# Mutating a helical minibinder against a bacterial guanylate cyclase domain

The target was a bacterial guanylate cyclase domain-containing protein.

Target sequence: MAFTDDLRAEVTKILKEQWTSRDGTKVPDTPDLKLANDAVKLTGTVLYADLADSTGLVTLYKPEFVAAVYKVYLNCACRIIREKGGEITAFDGDRVMAVFLGSGMATNACRAALAINHAVVEILNPKVREQYPNLPQSFRVSQAVGIDMSSLFVARTGIRGANDLVWVGRAANIAAKLCSLREGTYATYITNDVYSAADESVRVSRDGKSMWESYPEAVRNLTVRRSSWHWAL

Starting binder: SEVARLFAAMIREVHDIIFDAETAEEAREVLAEFERRYDELVRNHGGELSPEDLQGMRNVYEFFKSIIEDEIRELQ

Predicted complex (target, then binder):
Amino acid sequence: MAFTDDLRAEVTKILKEQWTSRDGTKVPDTPDLKLANDAVKLTGTVLYADLADSTGLVTLYKPEFVAAVYKVYLNCACRIIREKGGEITAFDGDRVMAVFLGSGMATNACRAALAINHAVVEILNPKVREQYPNLPQSFRVSQAVGIDMSSLFVARTGIRGANDLVWVGRAANIAAKLCSLREGTYATYITNDVYSAADESVRVSRDGKSMWESYPEAVRNLTVRRSSWHWAL
Amino acid sequence: SEVARLFAAMIREVHDIIFDAETAEEAREVLAEFERRYDELVRNHGGELSPEDLQGMRNVYEFFKSIIEDEIRELQ
Repeated sequence: MAFTDDLRAEVTKILKEQWTSRDGTKVPDTPDLKLANDAVKLTGTVLYADLADSTGLVTLYKPEFVAAVYKVYLNCACRIIREKGGEITAFDGDRVMAVFLGSGMATNACRAALAINHAVVEILNPKVREQYPNLPQSFRVSQAVGIDMSSLFVARTGIRGANDLVWVGRAANIAAKLCSLREGTYATYITNDVYSAADESVRVSRDGKSMWESYPEAVRNLTVRRSSWHWAL
Repeated sequence: SEVARLFAAMIREVHDIIFDAETAEEAREVLAEFERRYDELVRNHGGELSPEDLQGMRNVYEFFKSIIEDEIRELQ
């Protein structure tokens, strides 16, 4: 529960900072401020990370190989997410959900996504090919990360002794949809809200090239941006 | 607790559906389903909870219900 307590402390800190920046007057009358004792509304960035088409993998390859690839991928993704300041909130089959909170949350989520792609391209795929040299030349481990930001609603159930948190919000729904997209070498899909909130350091390469492309048909009524870039860090 | 786990799952499932709603009518149908599932949970499992825990669960239910109601207003 220390992990959950750390998230709760960060939620409290963010709320105090917003109240202070508004000169300490009454907190705004919004739905996020009519909280039950066991629930909080806050702004957060949600990241989902998922391997490509698990059905295709299990159809074509031995189960123990597929399980090993998933285990290594999820281990890498979770380590990177935590290093970039994310909190793992759920495992949903073969994918992981994480939240990023506070100042820099959009930037940090983007950094995590670019680093996960780097690990897949430069570490996981080479190691898989070394370990399994007889794989077809066309084989590669492929994955996608989806990121959105929105109001998040996090609560306990209100039942004493049951302290597990439920995280819900539009960003969780959208990020999940984005991480199932598969086109070419694009491995990261973000909403424009994430892009606009993120620092230039994750928008533009050190050579001045845009790292993101518009993808207007991915999800109805949303501007989505996608990237094939990966970050050496 | 089993009731806590069932309630958390219900919340997550219903809230996934609400964010897929494209009209206020669709969102109202989600609200009705959330209310129905909660009433069923209380009928089937409410006796397993102390009065204090039942009230705590009710307070959390009302919080998440208000989120669905807000989505309905945004879709109008």

The 76-residue binder sat on the target through its first and third helices. Binder Phe7, Ile11, His15, Val60, Phe63, Phe64 and Ile67 covered a largely nonpolar surface including target Phe153, Thr157, Val166 and Val168. On one side, binder Phe19 and Asp20 met the target helix carrying Asn173 and Lys177. On the other, binder Leu49, Asp53 and Met57 met the target's Ile159–Arg160 loop.

All structures and changes in binding described here were computed, not measured. Each round mutated the best design so far and was compared with it.

## Round 1: His15→Asn, Phe19→Tyr, Glu71→Arg

Predicted binding was about the same, and the mutations were not kept. Asn15 still touched target Val168 and added a hydrogen bond to the Gly169 backbone, while Tyr19 kept the old ring's packing and gained a backbone hydrogen bond to target Arg220. Arg71, however, brought a positive charge near that arginine, which may have cancelled any benefit.

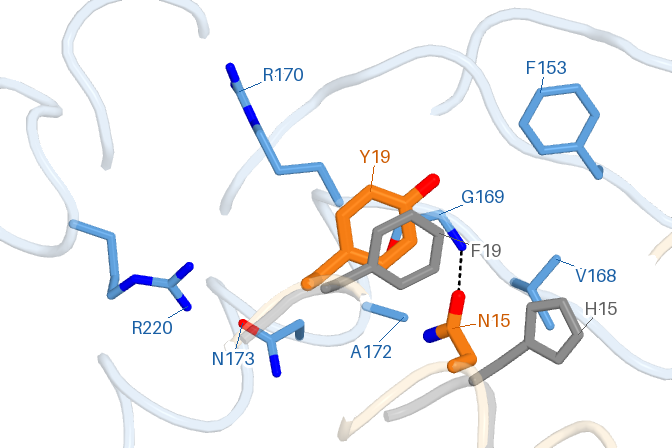
Phe19→Tyr and His15→Asn near target Val168, Gly169 and Asn173, with old side chains gray, new ones orange and target residues blue. Dashes in these pictures mark polar contacts in a single prediction; the discussion ignores those that don't recur across predictions.

## Round 2: Asp20→Thr, Gly56→Ser, Ile67→Met

These mutations were predicted to be very damaging, leaving no reliable binding pose. Asp20 had hydrogen-bonded to target Asn173 and formed a salt bridge with Lys177, which neutral threonine cannot do. Gly56 had grazed target Thr157 and Gly158, and Ile67 had rested on Phe153, so any of these changes could have contributed.

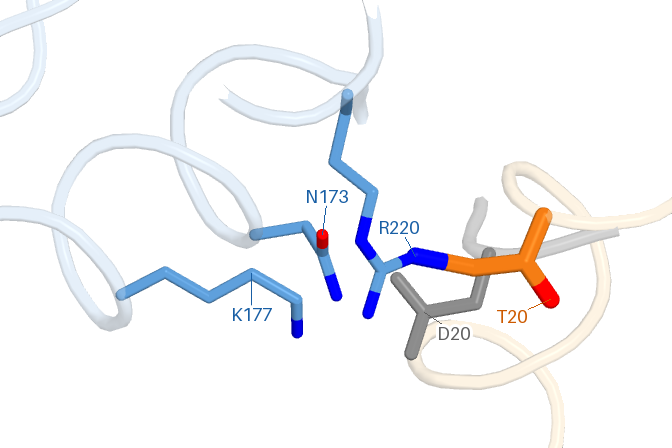
Asp20→Thr beside target Asn173, Lys177 and Arg220.

## Round 3: Glu22→Arg, Asp53→Gly

The predicted effect was strongly negative, and the binder could not be placed with confidence. Asp53 had packed against the target loop, bonding to both the backbone and the charged side chain of Arg160. Glycine offers no side chain for this and tends to weaken helices, while Arg22 may have been repelled by target Arg220.

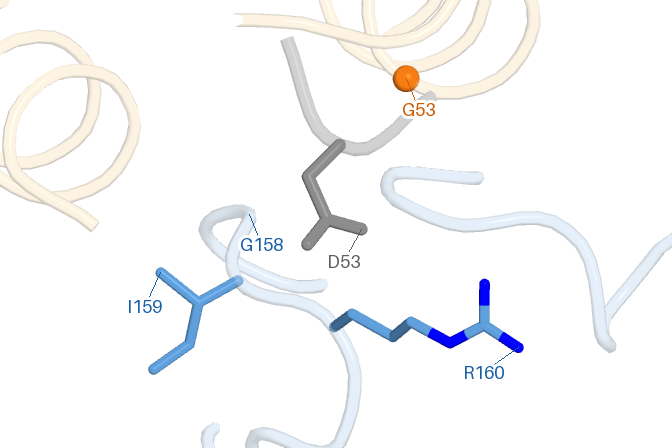
Asp53→Gly at target Gly158, Ile159 and Arg160.

## Round 4: Ile11→Leu, Asp20→Asn, Asp53→Ser

Predicted binding was far weaker, with no dependable pose. The set removed the charges facing target Lys177 and Arg160 and reshaped the side chain on Val166. Losing the salt bridges is a plausible cause, though the effects could not be separated.

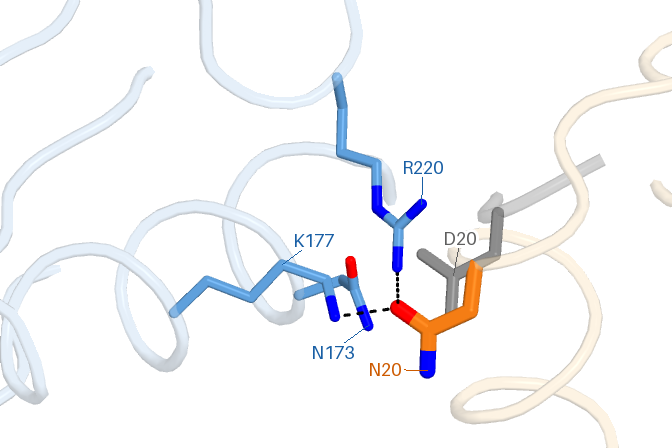
Asp20→Asn near target Asn173, Lys177 and Arg220.

## Round 5: Ile11→Tyr

This mutation alone was predicted to impair binding severely, and no convincing complex emerged. Ile11 had lain against target Val166, a good match of aliphatic side chains. A bulky ring with a polar tip probably did not fit there.

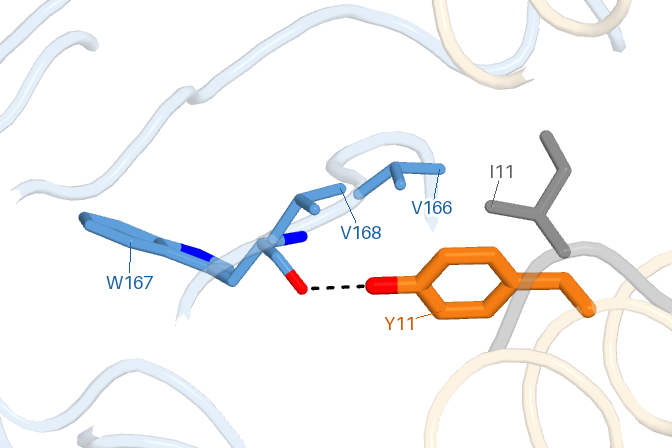
Ile11→Tyr against target Val166, Trp167 and Val168.

## Round 6: Glu22→Asp, Ser50→Asp, Glu52→Ser

The set was predicted to be tolerated but brought no gain, so it was dropped. Asp22 and Asp50 turned glancing contacts into salt bridges with target Arg220 and Arg160, respectively, while Ser52 remained marginal. Binder Phe19 gained a backbone hydrogen bond to target Arg220, and binder Val3 lost contact with Ile159. Salt bridges at the rim may add little because water competes for the charges.

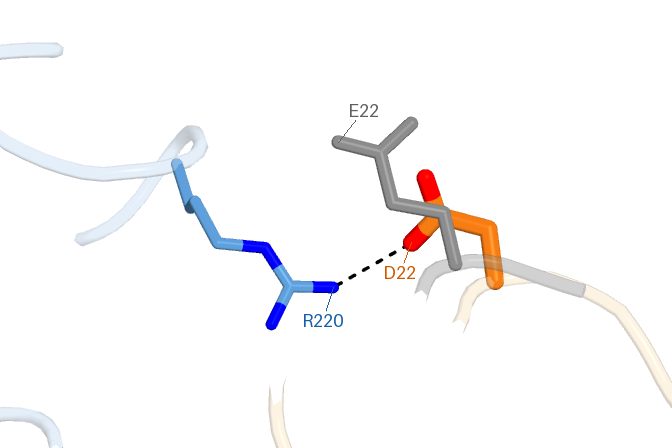
Glu22→Asp next to target Arg220.

## Round 7: Leu49→Gln

Predicted binding was essentially unchanged, and Leu49 stayed. Glutamine only brushed target Ile159, where leucine had packed, and binder Val3 also left that residue. Binder Phe19 again gained its backbone bond to target Arg220. The leucine contact appeared dispensable.

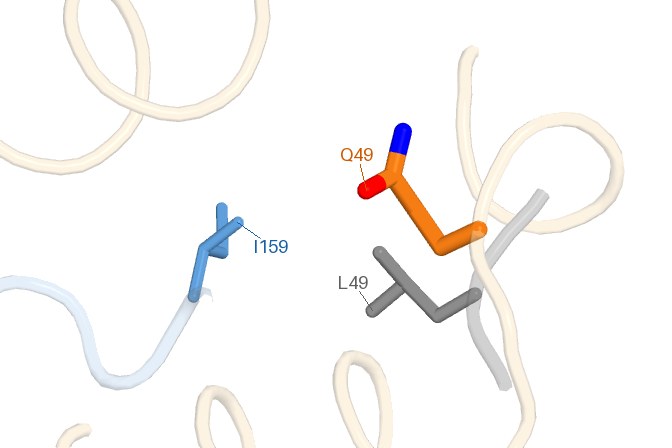
Leu49→Gln beside target Ile159.

## Round 8: Glu29→Ala

This mutation was predicted to be advantageous and was carried forward. Position 29, in the binder's second helix, made no steady target contact before or after, so contacts did not explain the result. Alanine's preference for helices may have helped the fold.

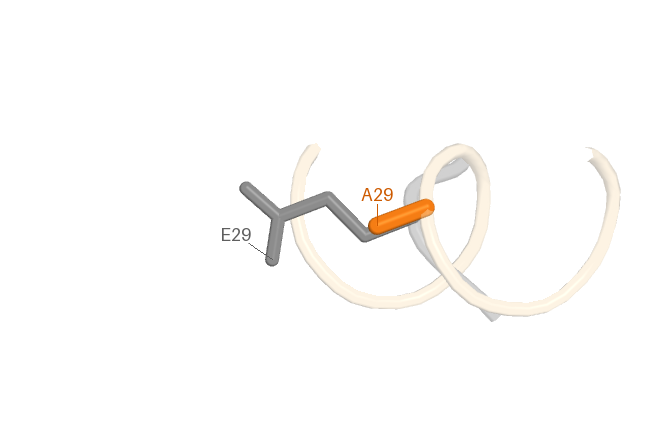
Glu29→Ala, with no target residue close enough to draw.

## Round 9: His15→Leu, Phe19→Ser

The pair produced a large predicted loss and no trustworthy pose. His15 had contacted target Val168, and Phe19 had covered Gly169, Arg170 and Asn173. Serine is probably too small to cover that patch, although Leu15 may share the blame.

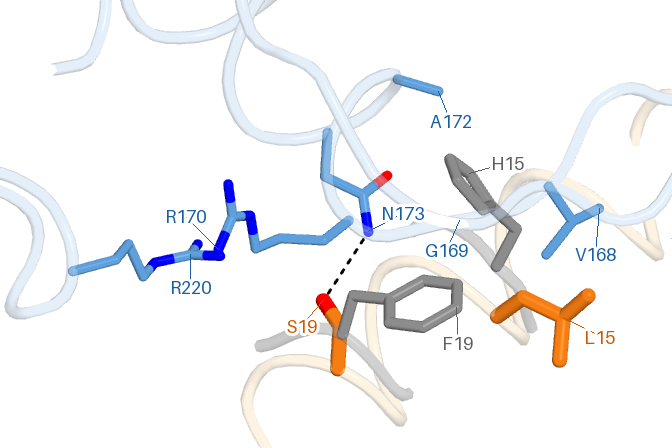
Phe19→Ser and His15→Leu near target Val168, Gly169, Arg170 and Asn173.

## Round 10: Glu52→Thr

Predicted binding was weaker. In the model of the design carrying Ala29, Glu52 formed a salt bridge with target Arg160, whereas threonine merely leaned on it. The lost charge may have mattered. Ser52 had been tolerated in round 6, perhaps because Asp50 supplied a replacement acid.

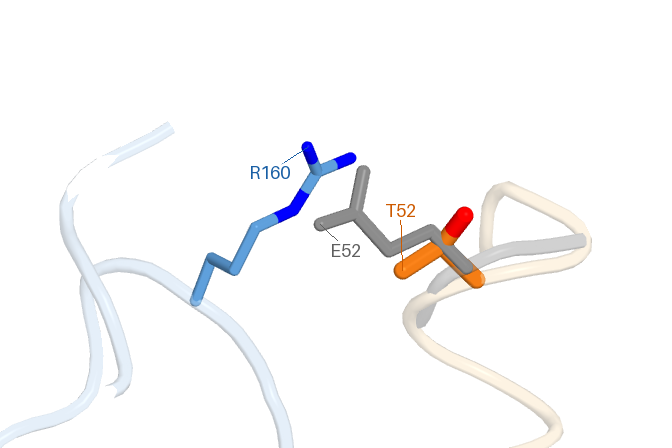
Glu52→Thr beside target Arg160.

## Round 11: Asp53→Ala

The predicted effect was strongly negative. Aspartate had touched target Ile159 and held Arg160 through a salt bridge and a hydrogen bond to its backbone; alanine made no lasting contact. Binder Leu49 and Ser50 also lost their hold on that loop. This suggested that Asp53 anchored the region, consistent with the glycine and serine variants.

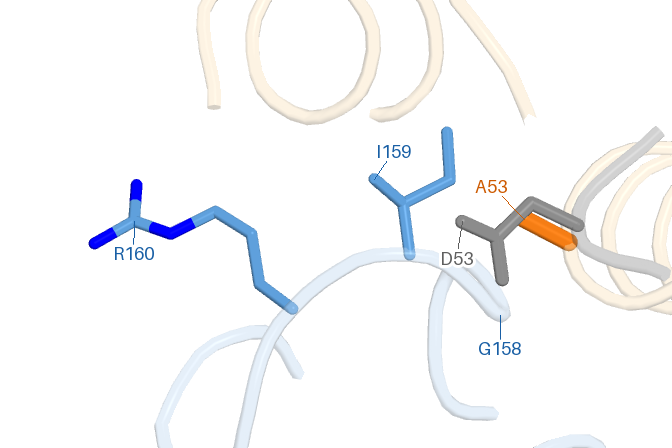
Asp53→Ala at target Gly158, Ile159 and Arg160.

## Round 12: Ala9→Glu

The substitution was predicted to impair binding. Neither residue had a steady contact with the target, so the interface offered no direct explanation.

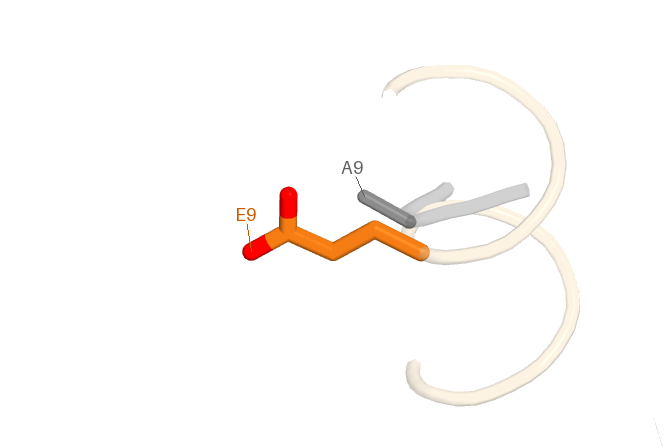
Ala9→Glu, with no target residue within drawing range.

## Round 13: Phe19→Tyr, Phe34→Tyr

Together these were predicted to improve binding, and both were kept. Tyr19 preserved the packing on target Gly169, Arg170 and Asn173 and gained a backbone hydrogen bond to Arg220. Binder Asp16 also picked up a hydrogen bond to target Asn173. Position 34 remained out of contact, but this round could not assign credit to either mutation.

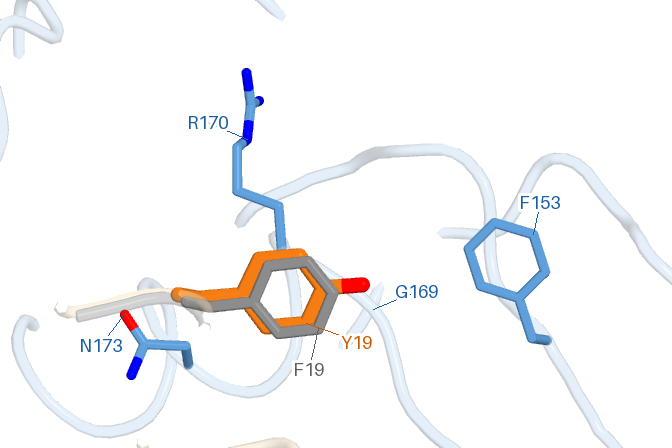
Phe19→Tyr near target Phe153, Gly169, Arg170 and Asn173.

## Round 14: His15→Asn, Ile17→Met, Ile18→Leu

The result was a predicted gain, and this became the best design so far. Asn15 retained the contact with target Val168, reached Gly169 and hydrogen-bonded to its backbone, a job that suits a short amide. Binder Ile11 gained contact with target Val168 and binder Ile67 with Lys41, while binder Phe64 left Ala155. Met17 and Leu18 made no steady target contact, but may have contributed by adjusting the helix.

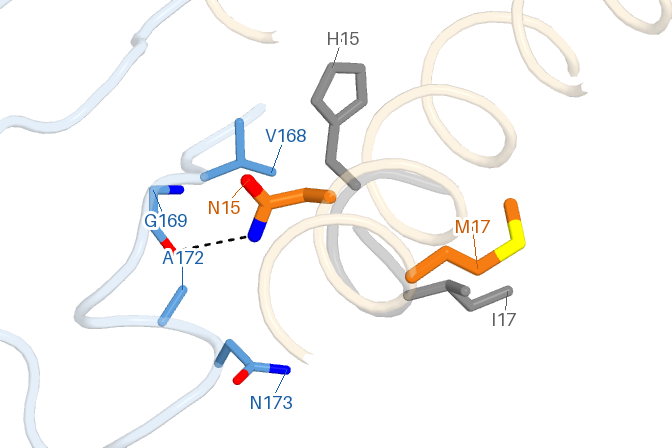
His15→Asn and Ile17→Met, with target Val168, Gly169, Ala172 and Asn173.

## Round 15: Asn15→Met, Met57→Tyr, Val60→Asn

These were predicted to be highly damaging, and the pose became uncertain. Methionine could not reproduce Asn15's hydrogen bond to target Gly169. Tyr57 added bulk where methionine had met target Ile159, and Asn60 put a polar group where valine had packed on Thr157. Any of these could have disrupted the fit.

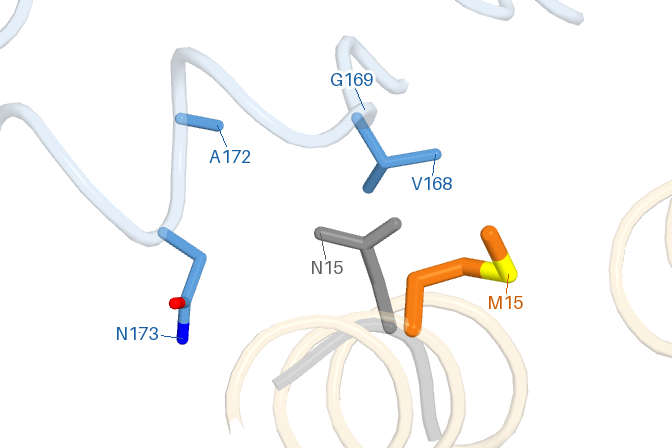
Asn15→Met, overlaid on the earlier design's pose, near target Val168, Gly169, Ala172 and Asn173.

## Round 16: Tyr19→Phe

Reverting this residue made predicted binding much weaker. Phenylalanine covered the same target residues and even showed a backbone hydrogen bond to Arg220. However, binder Ile11 lost target Val168, binder Asn15 lost its packing on Gly169, and binder Asp20 lost its backbone bond to Arg220. In this background, the hydroxyl seemed to help seat the first helix, though no specific bond to it explained the effect.

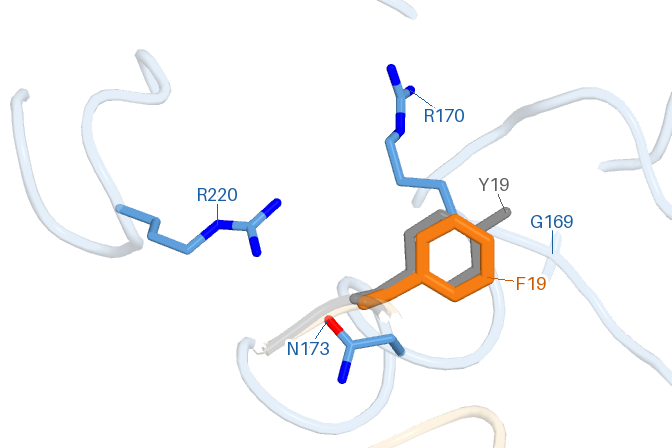
Tyr19→Phe against target Gly169, Arg170, Asn173 and Arg220.

## The final design

The best design came from round 14 and carried His15→Asn, Ile17→Met, Ile18→Leu, Phe19→Tyr, Glu29→Ala and Phe34→Tyr. Its predicted binding was far stronger than the starting design's, with a confidently modelled interface.

Final binder: SEVARLFAAMIREVNDMLYDAETAEEARAVLAEYERRYDELVRNHGGELSPEDLQGMRNVYEFFKSIIEDEIRELQ

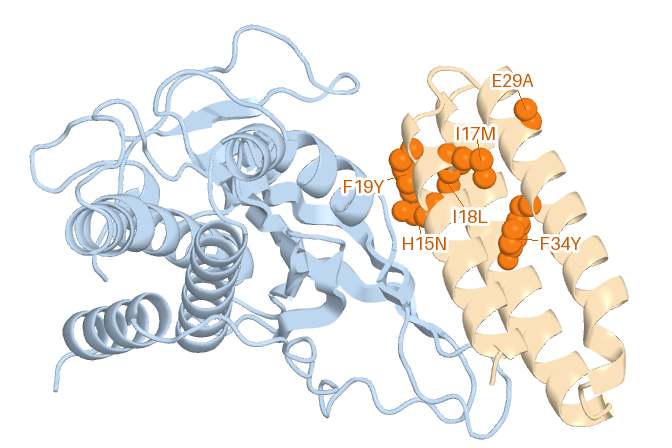
The final complex, with the target pale blue, the binder pale orange and the mutated side chains as orange spheres.

## What this target wants

The predictions favor a nonpolar center with well-placed polar groups around it. On the binder's first helix, that means a compact aliphatic residue at 11 against target Val166 and Val168, asparagine at 15 facing the Gly169 backbone, and tyrosine at 19 over Gly169, Arg170 and Asn173. On the third, Asp53 engages the target's Arg160 loop, with Glu52 alongside.

Binder Asp20, facing target Asn173 and Lys177, also looks worth keeping, as do Met57, Val60 and Ile67 on the nonpolar face, although these were changed only in combinations. Binder Phe63 and Phe64 covered target Phe153 in the final model but were never varied.

The predictions argue against tyrosine at binder position 11, removing the acid at 53 or the hydroxyl at 19 and, more tentatively, adding positive charge near target Arg220. Extra salt bridges at the rim brought no net predicted benefit, while noncontacting positions such as 9 and 29 still mattered.